# Reading an antibody interface with a DUF5678 protein

The target is a DUF5678 domain-containing protein from Sphingobium, and the sequence used may be just one domain of it.

Target: MSQPLAIEVDANYDFFLRHLREYVESHAGQYALMKNRSVIEFFDKPGDAYRYAKRAFEDGIFSIQEVTEEPIDLGFFSHVGN

Starting antibody Fv: VH: QVQLQQSDAELVKPGASVKISCKASGYTFTSYFMHWAKQKPEQGLEWIGYINPYSGITKYNEKFKGKATLTADKSSSTAYMQLNSLTSEDSAVYFCKREGQGHWGQGTTLTVSS VL: DIQMTQSPASLSVSVGETVTITCRASENVDDLLAWYQQKQGKSPQLLVYAADDLADGVPSRFSGSGSGTQYSLKINSLQSEDFGSYYCQHFNFRGRTFGGGTRLEIK

Co-folded model of the target and the binder:
């Protein structure tokens, strides 16, 4: 069962912050594709992450987080309408 | 049906403030981000910012920081945008837009007239 | 901030013609670009998402293309309902930026 987008994005960001140090050490400058409070895959380009997610997740509910030492409170996200 | 009903047109004097509302129906209000945009006659669209109505977290276009304040009321399923220190440059049509395809409010015309 | 330069600013064309509208970004936007259609007095409606992904219900005569800093919207065999204004929009974790728009008018 898919979560609402706003809740998904918030939960993914919280999970990302809990693992920030690890991700920055290994994946700085990359983009984490996130779903269900986890990282699915790291991408070098956010467009690739976006296209992958649009094909992989039929509900269209996911988020993409830039891997930096000072992450934005929310990464960017995708959406599918009801 | 998803619907976003915005408040009526406003005619206000320079220096005043205005609060435009966007009442959501047909979906769970806290489930989707709400965006706001500005459109002046004969000019393009400008993105103002968004609010996550679940968490209350906002993000603003740098141009509108200090000008616009976005809030959301979960109990009434209504998003609000307050515009401060109005000038004639703020005269425009303002839209709310739910994150996703094809979910725009009808627009609220703001006229700032001396 | 990313600047979006859209051209042309306006076009006068006849039904049945093919038109191309372009959008140039000041830096690589990595296909994170959408196209919107706006009819007079109406709200914008999404046409294309992620540079080339048609939104639900959009006729196949519309297509998006491009990469990097250069993107295009093409309308084949233009119909009377296609007249109006068109906007490109970049979006990412820093926000959203619209192009200046293209007004498509009947010749």
């Amino acid at each position: 069962m898919s979560q609402p987008l706003a809740i998904e994005v918030d939960a993914n960001y919280d999970f990302f912050l809990r693992h920030l140090r690890e991700y920055v050490e290994s994946h700085a400058g990359q983009y984490a594709l996130m779903k269900n409070r986890s990282v699915i895959e790291f991408f070098d380009k956010p467009g690739d992450a976006y296209r992958y997610a649009k094909r992989a997740f039929e509900d269209g509910i996911f988020s993409i987080q830039e891997v930096t030492e000072e992450p934005i409170d929310l990464g960017f996200f995708s959406h599918v309408g009801n | 049906q998803v619907q976003l009903q915005q408040s009526d047109a406003e005619l206000v004097k320079p220096g005043a403030s205005v609060k435009i509302s966007c009442k959501a129906s047909g979906y769970t209000f806290t489930s989707y981000f709400m965006h706001w945009a500005k459109q002046k006659p004969e000019q393009g669209l400008e993105w103002i910012g968004y609010i996550n109505p679940y968490s209350g977290i906002t993000k603003y276009n740098e141009k509108f920081k200090g000008k616009a304040t976005l809030t959301a009321d979960k109990s009434s399923s209504t998003a609000y945008m307050q515009l401060n220190s109005l000038t004639s440059e703020d005269s425009a049509v303002y839209f709310c837009k739910r994150e996703g395809q094809g979910h725009w409010g009808q627009g609220t015309t703001l006229t700032v007239s001396s | 901030d990313i600047q979006m330069t859209q051209s042309p600013a306006s076009l006068s064309v006849s039904v049945g013609e093919t038109v191309t509208i372009t959008c140039r970004a000041s830096e690589n936007v990595d296909d994170l670009l959408a196209w919107y259609q706006q009819k007079q007095g109406k709200s914008p409606q999404l046409l294309v998402y992620a540079a080339d992904d048609l939104a639900d219900g959009v006729p196949s005569r519309f297509s998006g293309s491009g990469s990097g800093t250069q993107y295009s919207l093409k309308i084949n065999s233009l119909q009377s309902e296609d007249f109006g204004s068109y906007y490109c929009q970049h979006f990412n974790f820093r926000g959203r930026t619209f192009g200046g728009g293209t007004r498509l008018e009947i010749k």

Residues are numbered sequentially along each chain, not by an antibody scheme. The site includes a helical stretch around target L5 to D10, another around P46 to K54, strand residues Y31 and I64 to E66, and a loop running from I72 to N82.

All structures and binding outcomes here are computed, not measured. Each design makes one or two swaps in the parent, the best design up to that point.

## Design 1: heavy-chain Y to W at position 50

Problem: Heavy-chain Y50, in CDR-H2, lies against target L74 and F77. What does a larger ring do here?

Solution: Predicted binding is essentially unchanged, and the parent stays. W50 rests on target F76 instead, while heavy-chain E99 loses target F77 and light-chain D30 gains target K45. One hydrophobic contact seems to substitute for another.

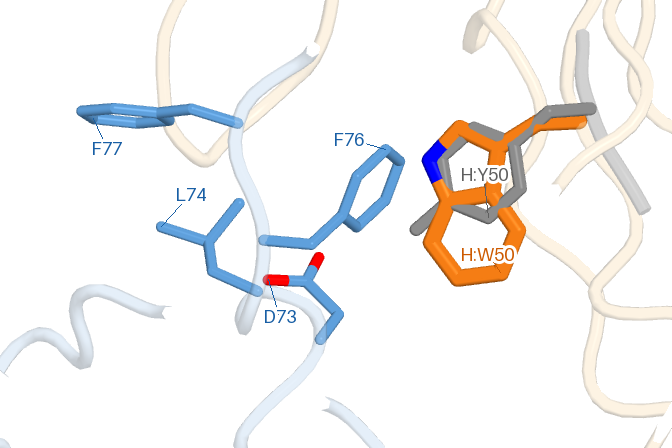
Heavy-chain Y to W at position 50 near target L74, F76 and F77, with the old side chain gray, the new one orange and target residues blue. In every panel, a dashed line is a polar contact in that particular model; some don't hold up in repeat predictions, and the text doesn't count them.

## Design 2: heavy-chain E to T at position 99

Problem: Heavy-chain E99, in CDR-H3, touches target L5 and F77. How does a short, neutral side chain compare?

Solution: Predicted affinity rises, and this design becomes the parent. T99 touches only L5 in this model, and light-chain D30 picks up target K45. The likely benefit is removing a charge from hydrophobic surroundings, where shedding its water is costly.

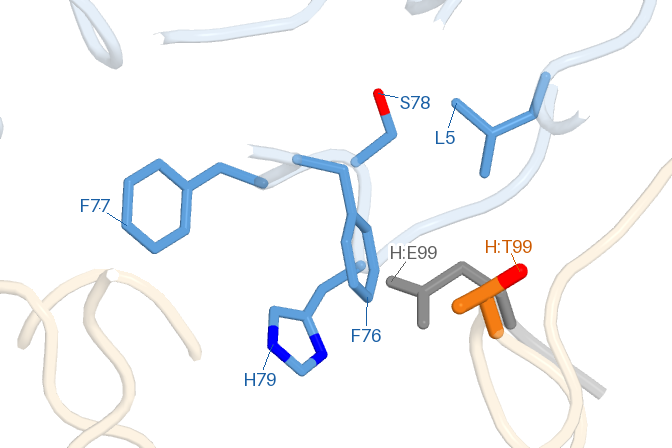
Heavy-chain E to T at position 99, with target L5, F76 and F77.

## Design 3: heavy-chain N to A at position 52, light-chain F to Q at position 91

Problem: Heavy-chain N52, in CDR-H2, touches target A6 and hydrogen-bonds to its backbone. Light-chain F91, in CDR-L3, leans on target H79. What follows when both change?

Solution: The design ranks far lower and is dropped. No reliable bound structure emerges. Losing the hydrogen bond or the ring could matter, but the two swaps cannot be separated.

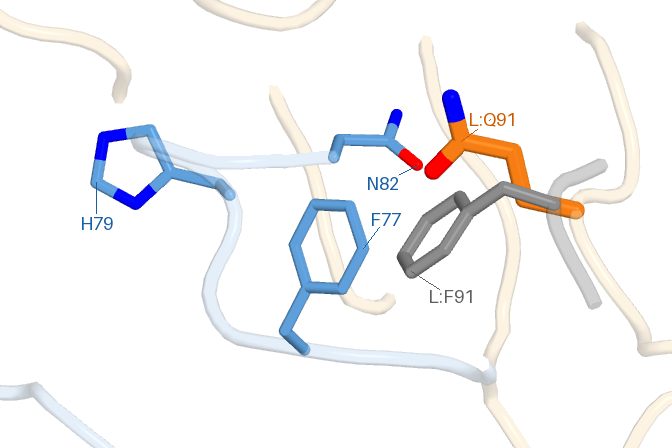
Light-chain F to Q at position 91, with target F77, H79 and N82.

## Design 4: light-chain D to G at position 30 and N to F at position 92

Problem: Light-chain D30, in CDR-L1, touches target K45 and P46 and hydrogen-bonds to the G47 backbone. Light-chain N92, in CDR-L3, only grazes target D73. What comes of removing one side chain and enlarging the other?

Solution: Predicted binding is improved, and both swaps carry forward. G30 bonds to G47 backbone to backbone, and F92 settles against target Y31 and P46. Heavy-chain N52 and S55 gain hydrogen bonds to target D10, and heavy-chain Y50 gains contact with target L74. Glycine may permit a close approach while the ring covers nonpolar surface, though neither swap is tested alone.

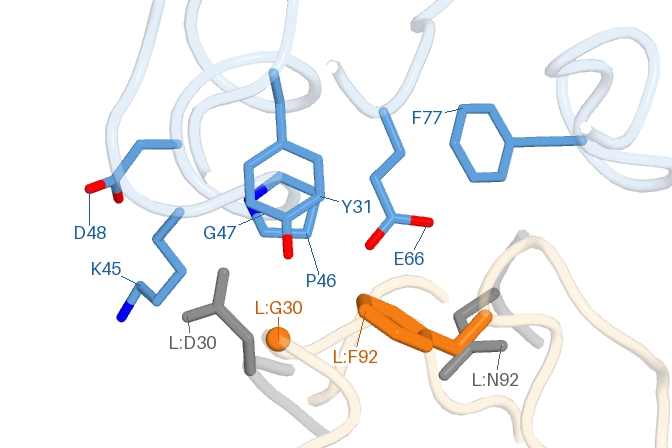
Light-chain D to G at position 30 and N to F at position 92, with target Y31, K45, P46 and G47.

## Design 5: light-chain D to Y at positions 31 and 56

Problem: Light-chain D31, in CDR-L1, forms salt bridges with target K45 and R51. Light-chain D56, in CDR-L2, just brushes target N82. How do tyrosines fare?

Solution: Predicted affinity falls sharply, so the parent is kept. The complex cannot be modelled with confidence. The lost salt bridges are the natural suspect, although this pair does not isolate them.

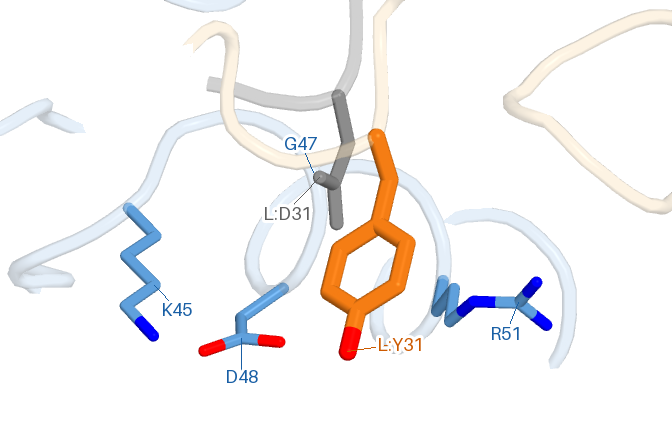
Light-chain D to Y at position 31, with target K45, G47 and R51.

## Design 6: heavy-chain N to R at position 52

Problem: Heavy-chain N52 now hydrogen-bonds to the target A6 backbone and to target D10. What does a positive charge do beside that acid?

Solution: The swap is predicted to be very harmful and is discarded. R52 does form a salt bridge with D10 and touches target L74, but the A6 bond disappears. So do the links from heavy-chain Y50 to target L74, heavy-chain S55 to D10, and light-chain R96 to target D73. The long side chain probably disrupts a network that compact asparagine fits.

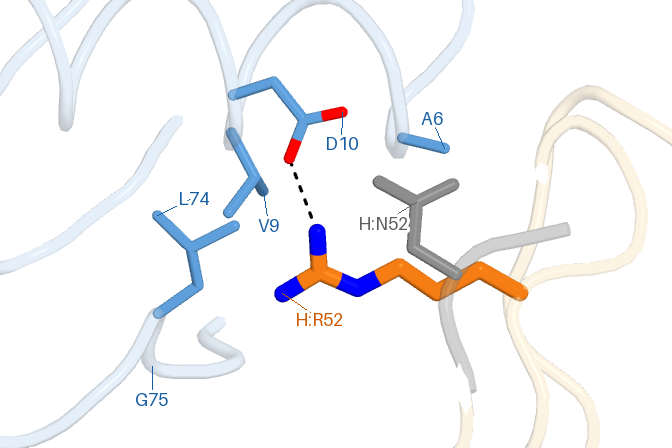
Heavy-chain N to R at position 52, with target A6, D10 and L74.

## Design 7: heavy-chain Y to D at position 32, light-chain F to M at position 93

Problem: Heavy-chain Y32, in CDR-H1, rests on target L5. Light-chain F93, in CDR-L3, nestles among target Y31, P46, I64, Q65, E66 and G75. What happens without these rings?

Solution: Predicted binding is weaker, and neither swap is retained. D32 scarcely reaches target L5 and A6, and M93 keeps only E66. Methionine may fill this site less well than a flat ring, but a new charge near L5 could also contribute.

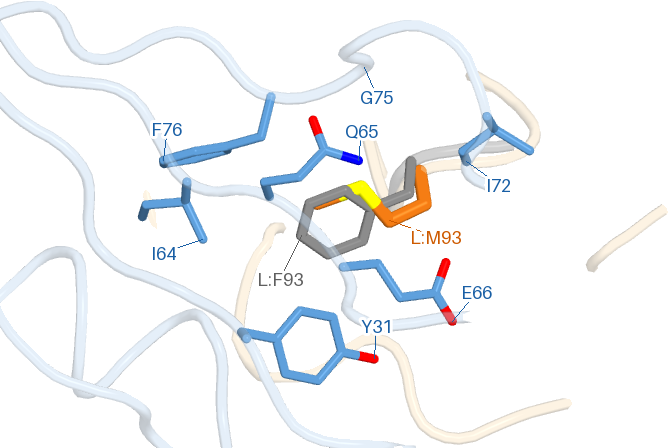
Light-chain F to M at position 93, with target Y31, I64, Q65, E66 and G75.

## Design 8: heavy-chain N to A at position 52, light-chain R to A at position 96

Problem: Heavy-chain N52 bonds to target A6 and D10, while light-chain R96, in CDR-L3, forms a salt bridge with target D73. What if both become alanine?

Solution: Predicted binding is greatly reduced, and the parent stands. A52 hardly meets A6, A96 has no stable contact, and the antibody shifts. The light chain gains contacts with target G47, R51 and K54, while heavy-chain F33 loses target V9 and L74 and heavy-chain Y50 loses its bond to D73. Either polar side chain, or both, may hold the original orientation.

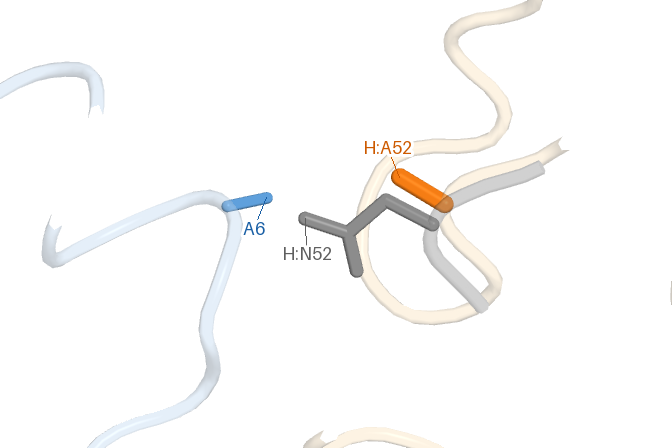
Heavy-chain N to A at position 52 beside target A6, with the old binder overlaid on the new pose.

## Design 9: light-chain A to T at position 34 and F to N at position 92

Problem: Light-chain A34, in CDR-L1, has no persistent target contact, and light-chain F92 covers target Y31 and P46. What results from enlarging the first and returning the second to asparagine?

Solution: This design ranks much lower and is set aside, with no dependable pose. The ring is gone, and threonine might also crowd the antibody's interior. The contacts cannot settle which matters.

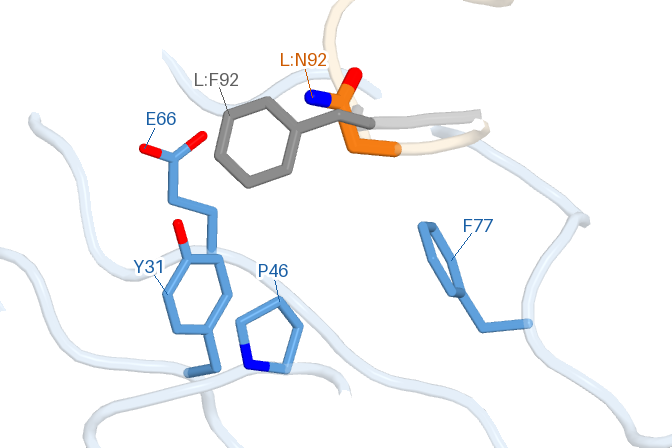
Light-chain F to N at position 92, with target Y31 and P46.

## Design 10: light-chain D to G at position 31

Problem: Light-chain D31 pairs with target K45 and R51. What happens when this side chain alone is removed?

Solution: Predicted binding is far weaker, so D31 stays. No trustworthy complex is found. This points to the salt bridges, though glycine could also loosen the loop.

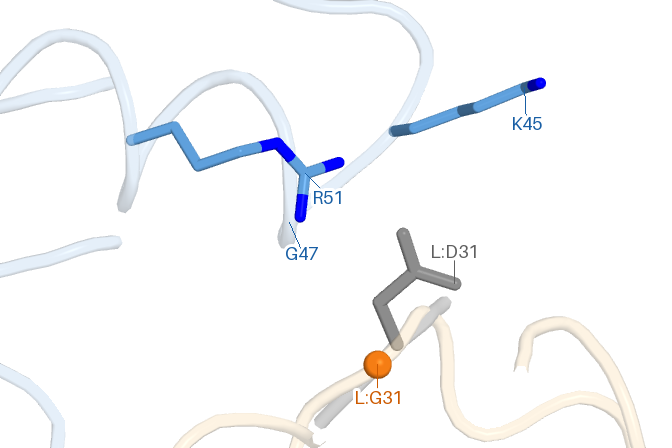
Light-chain D to G at position 31, with target K45, G47 and R51.

## Design 11: light-chain D to T at position 31

Problem: Threonine is close to aspartate in size and can hydrogen-bond. How does it do in place of light-chain D31, facing target K45 and R51?

Solution: Predicted affinity drops steeply, and the swap is rejected. Again the pose is unresolved. Tyrosine, glycine and threonine all lack the negative charge, which is the simplest explanation for their shared result.

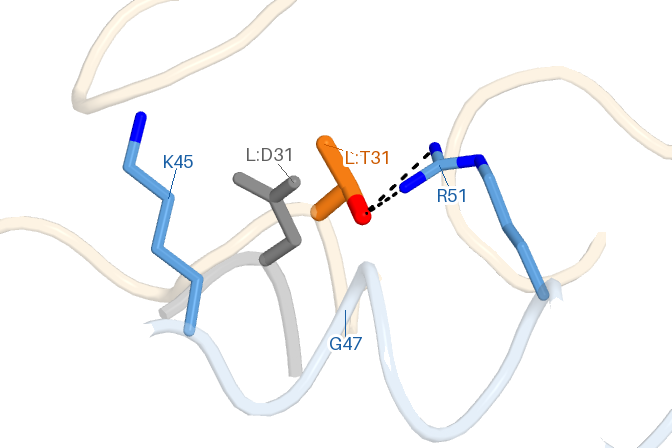
Light-chain D to T at position 31, with target K45, G47 and R51.

## Design 12: light-chain Y to L at position 49 and F to T at position 91

Problem: Light-chain Y49, a framework residue, lies against target Y50 and H79. Light-chain F91 has no lasting target contact in this parent. What do smaller side chains do?

Solution: The pair is predicted to be helpful, giving a new parent. L49 keeps both contacts, and T91 meets target F76. Less bulk may let the target's aromatic residues sit more comfortably, but the credit belongs to the pair.

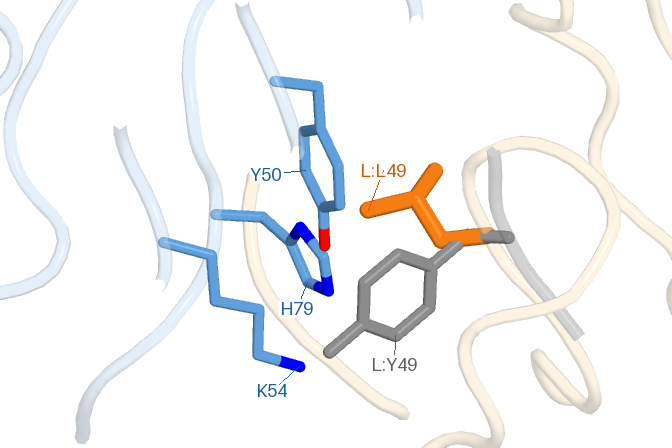
Light-chain Y to L at position 49, with target Y50, K54 and H79.

## Design 13: light-chain F to S at position 92

Problem: Light-chain F92 still sits on target Y31 and P46. What does serine change?

Solution: The swap is predicted to be harmless but no real gain, so F92 remains. S92 makes no steady contact with the target. The ring therefore seems dispensable in this parent, which cautions against crediting it for design 4 or blaming its loss for design 9.

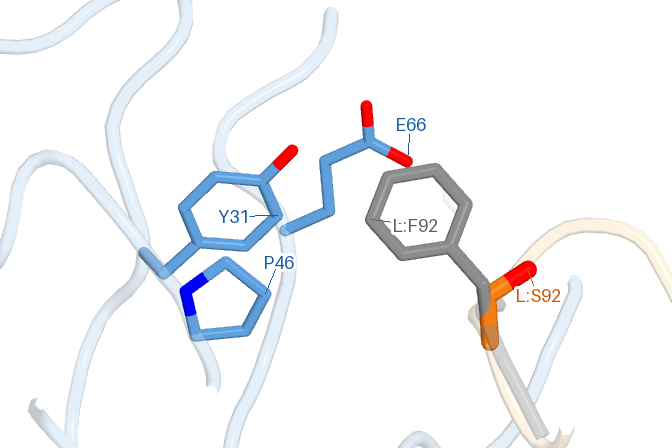
Light-chain F to S at position 92, with target Y31 and P46.

## Design 14: heavy-chain H to R at position 35 and Y to R at position 54

Problem: Heavy-chain H35, in CDR-H1, only skims target F77. Heavy-chain Y54, in CDR-H2, rests on target I7. How are two arginines received?

Solution: Predicted binding is reduced, and the parent is retained. R35 hydrogen-bonds to the backbone of target G81 and N82, light-chain R96 also reaches N82, and R54 keeps I7. However, heavy-chain N52 loses target A6, and heavy-chain S55 loses its bond to target D10. The new contacts apparently do not repay those losses.

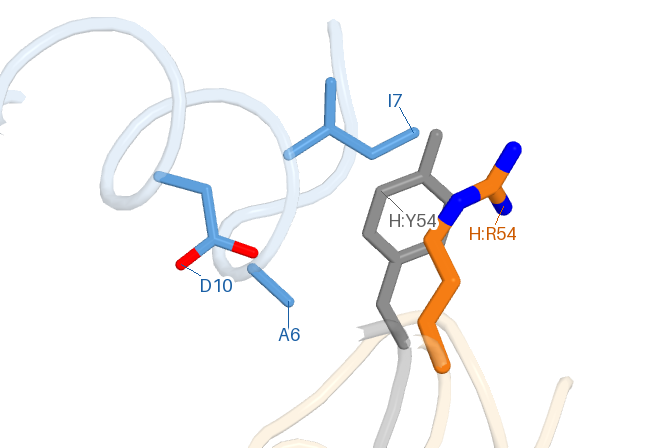
Heavy-chain Y to R at position 54, with target A6, I7 and D10.

## Design 15: heavy-chain S to E at position 55 and I to Y at position 57

Problem: In CDR-H2, heavy-chain S55 hydrogen-bonds to target D10, and heavy-chain I57 touches target L74. What do an acid and a ring bring?

Solution: The design ranks lower and is not kept. Y57 maintains the L74 contact and heavy-chain T99 gains target L5, but E55 puts a negative charge against D10. Heavy-chain N52 loses its bond to D10 and its packing against target A6. Repulsion is a plausible cause, though the tyrosine may share responsibility.

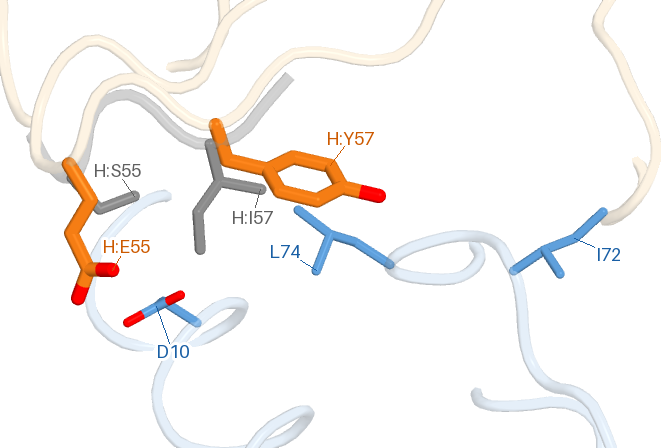
Heavy-chain S to E at position 55 and I to Y at position 57, with target D10, I72 and L74.

## Design 16: light-chain G to Q at position 30

Problem: Light-chain G30 makes a backbone-to-backbone hydrogen bond with target G47. What does adding a long polar side chain do?

Solution: Predicted affinity falls, so glycine stays. Q30 hydrogen-bonds to target Y31 and touches Y31 and P46, but the G47 bond is lost and light-chain D31 no longer packs against target K45. As with the original aspartate, a side chain here may hinder the close backbone approach.

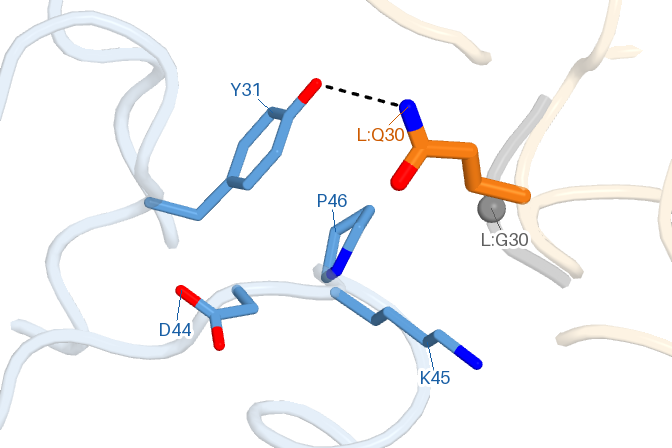
Light-chain G to Q at position 30, with target Y31, K45 and P46.

## What this target wants from a binder

Design 12 is the best overall, ranking far above the start with a confidently predicted interface. It carries heavy-chain E to T at position 99, and light-chain D to G at position 30, Y to L at position 49, F to T at position 91 and N to F at position 92.

Final design: VH: QVQLQQSDAELVKPGASVKISCKASGYTFTSYFMHWAKQKPEQGLEWIGYINPYSGITKYNEKFKGKATLTADKSSSTAYMQLNSLTSEDSAVYFCKRTGQGHWGQGTTLTVSS VL: DIQMTQSPASLSVSVGETVTITCRASENVGDLLAWYQQKQGKSPQLLVLAADDLADGVPSRFSGSGSGTQYSLKINSLQSEDFGSYYCQHTFFRGRTFGGGTRLEIK

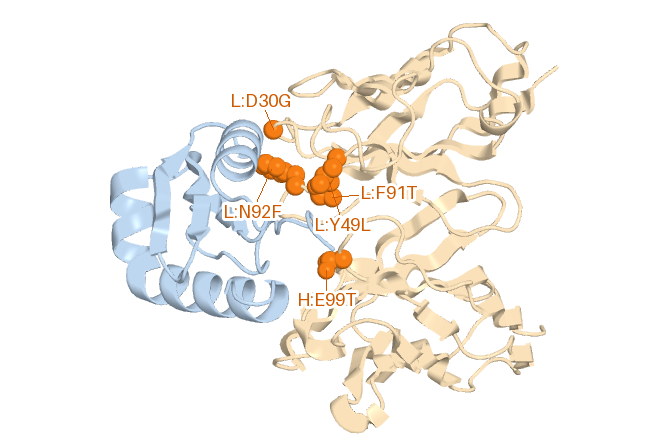
The final complex, with the target pale blue, the binder pale orange and side chains that differ from the start as orange spheres.

In the light chain, the predictions favor an acid at position 31 facing target K45 and R51, and glycine at position 30 against target G47. Paired swaps give more tentative support to F93 beside target Y31 and I64 to E66, R96 opposite target D73, and modest side chains at positions 49 and 91, by target Y50, H79 and F76. Position 92 tolerates either phenylalanine or serine.

In the heavy chain, they favor compact, neutral hydrogen-bonding residues at positions 52 and 55, facing target A6 and D10, and a small uncharged residue at position 99, which touches target F77 in the final model. Aromatic F33 and Y50 cover target L74 and F77, with tryptophan tolerated at position 50.

The predictions argue against neutralizing light-chain D31, placing an acid beside target D10, and adding long side chains that gain new contacts at the expense of hydrogen bonds to the target's backbone.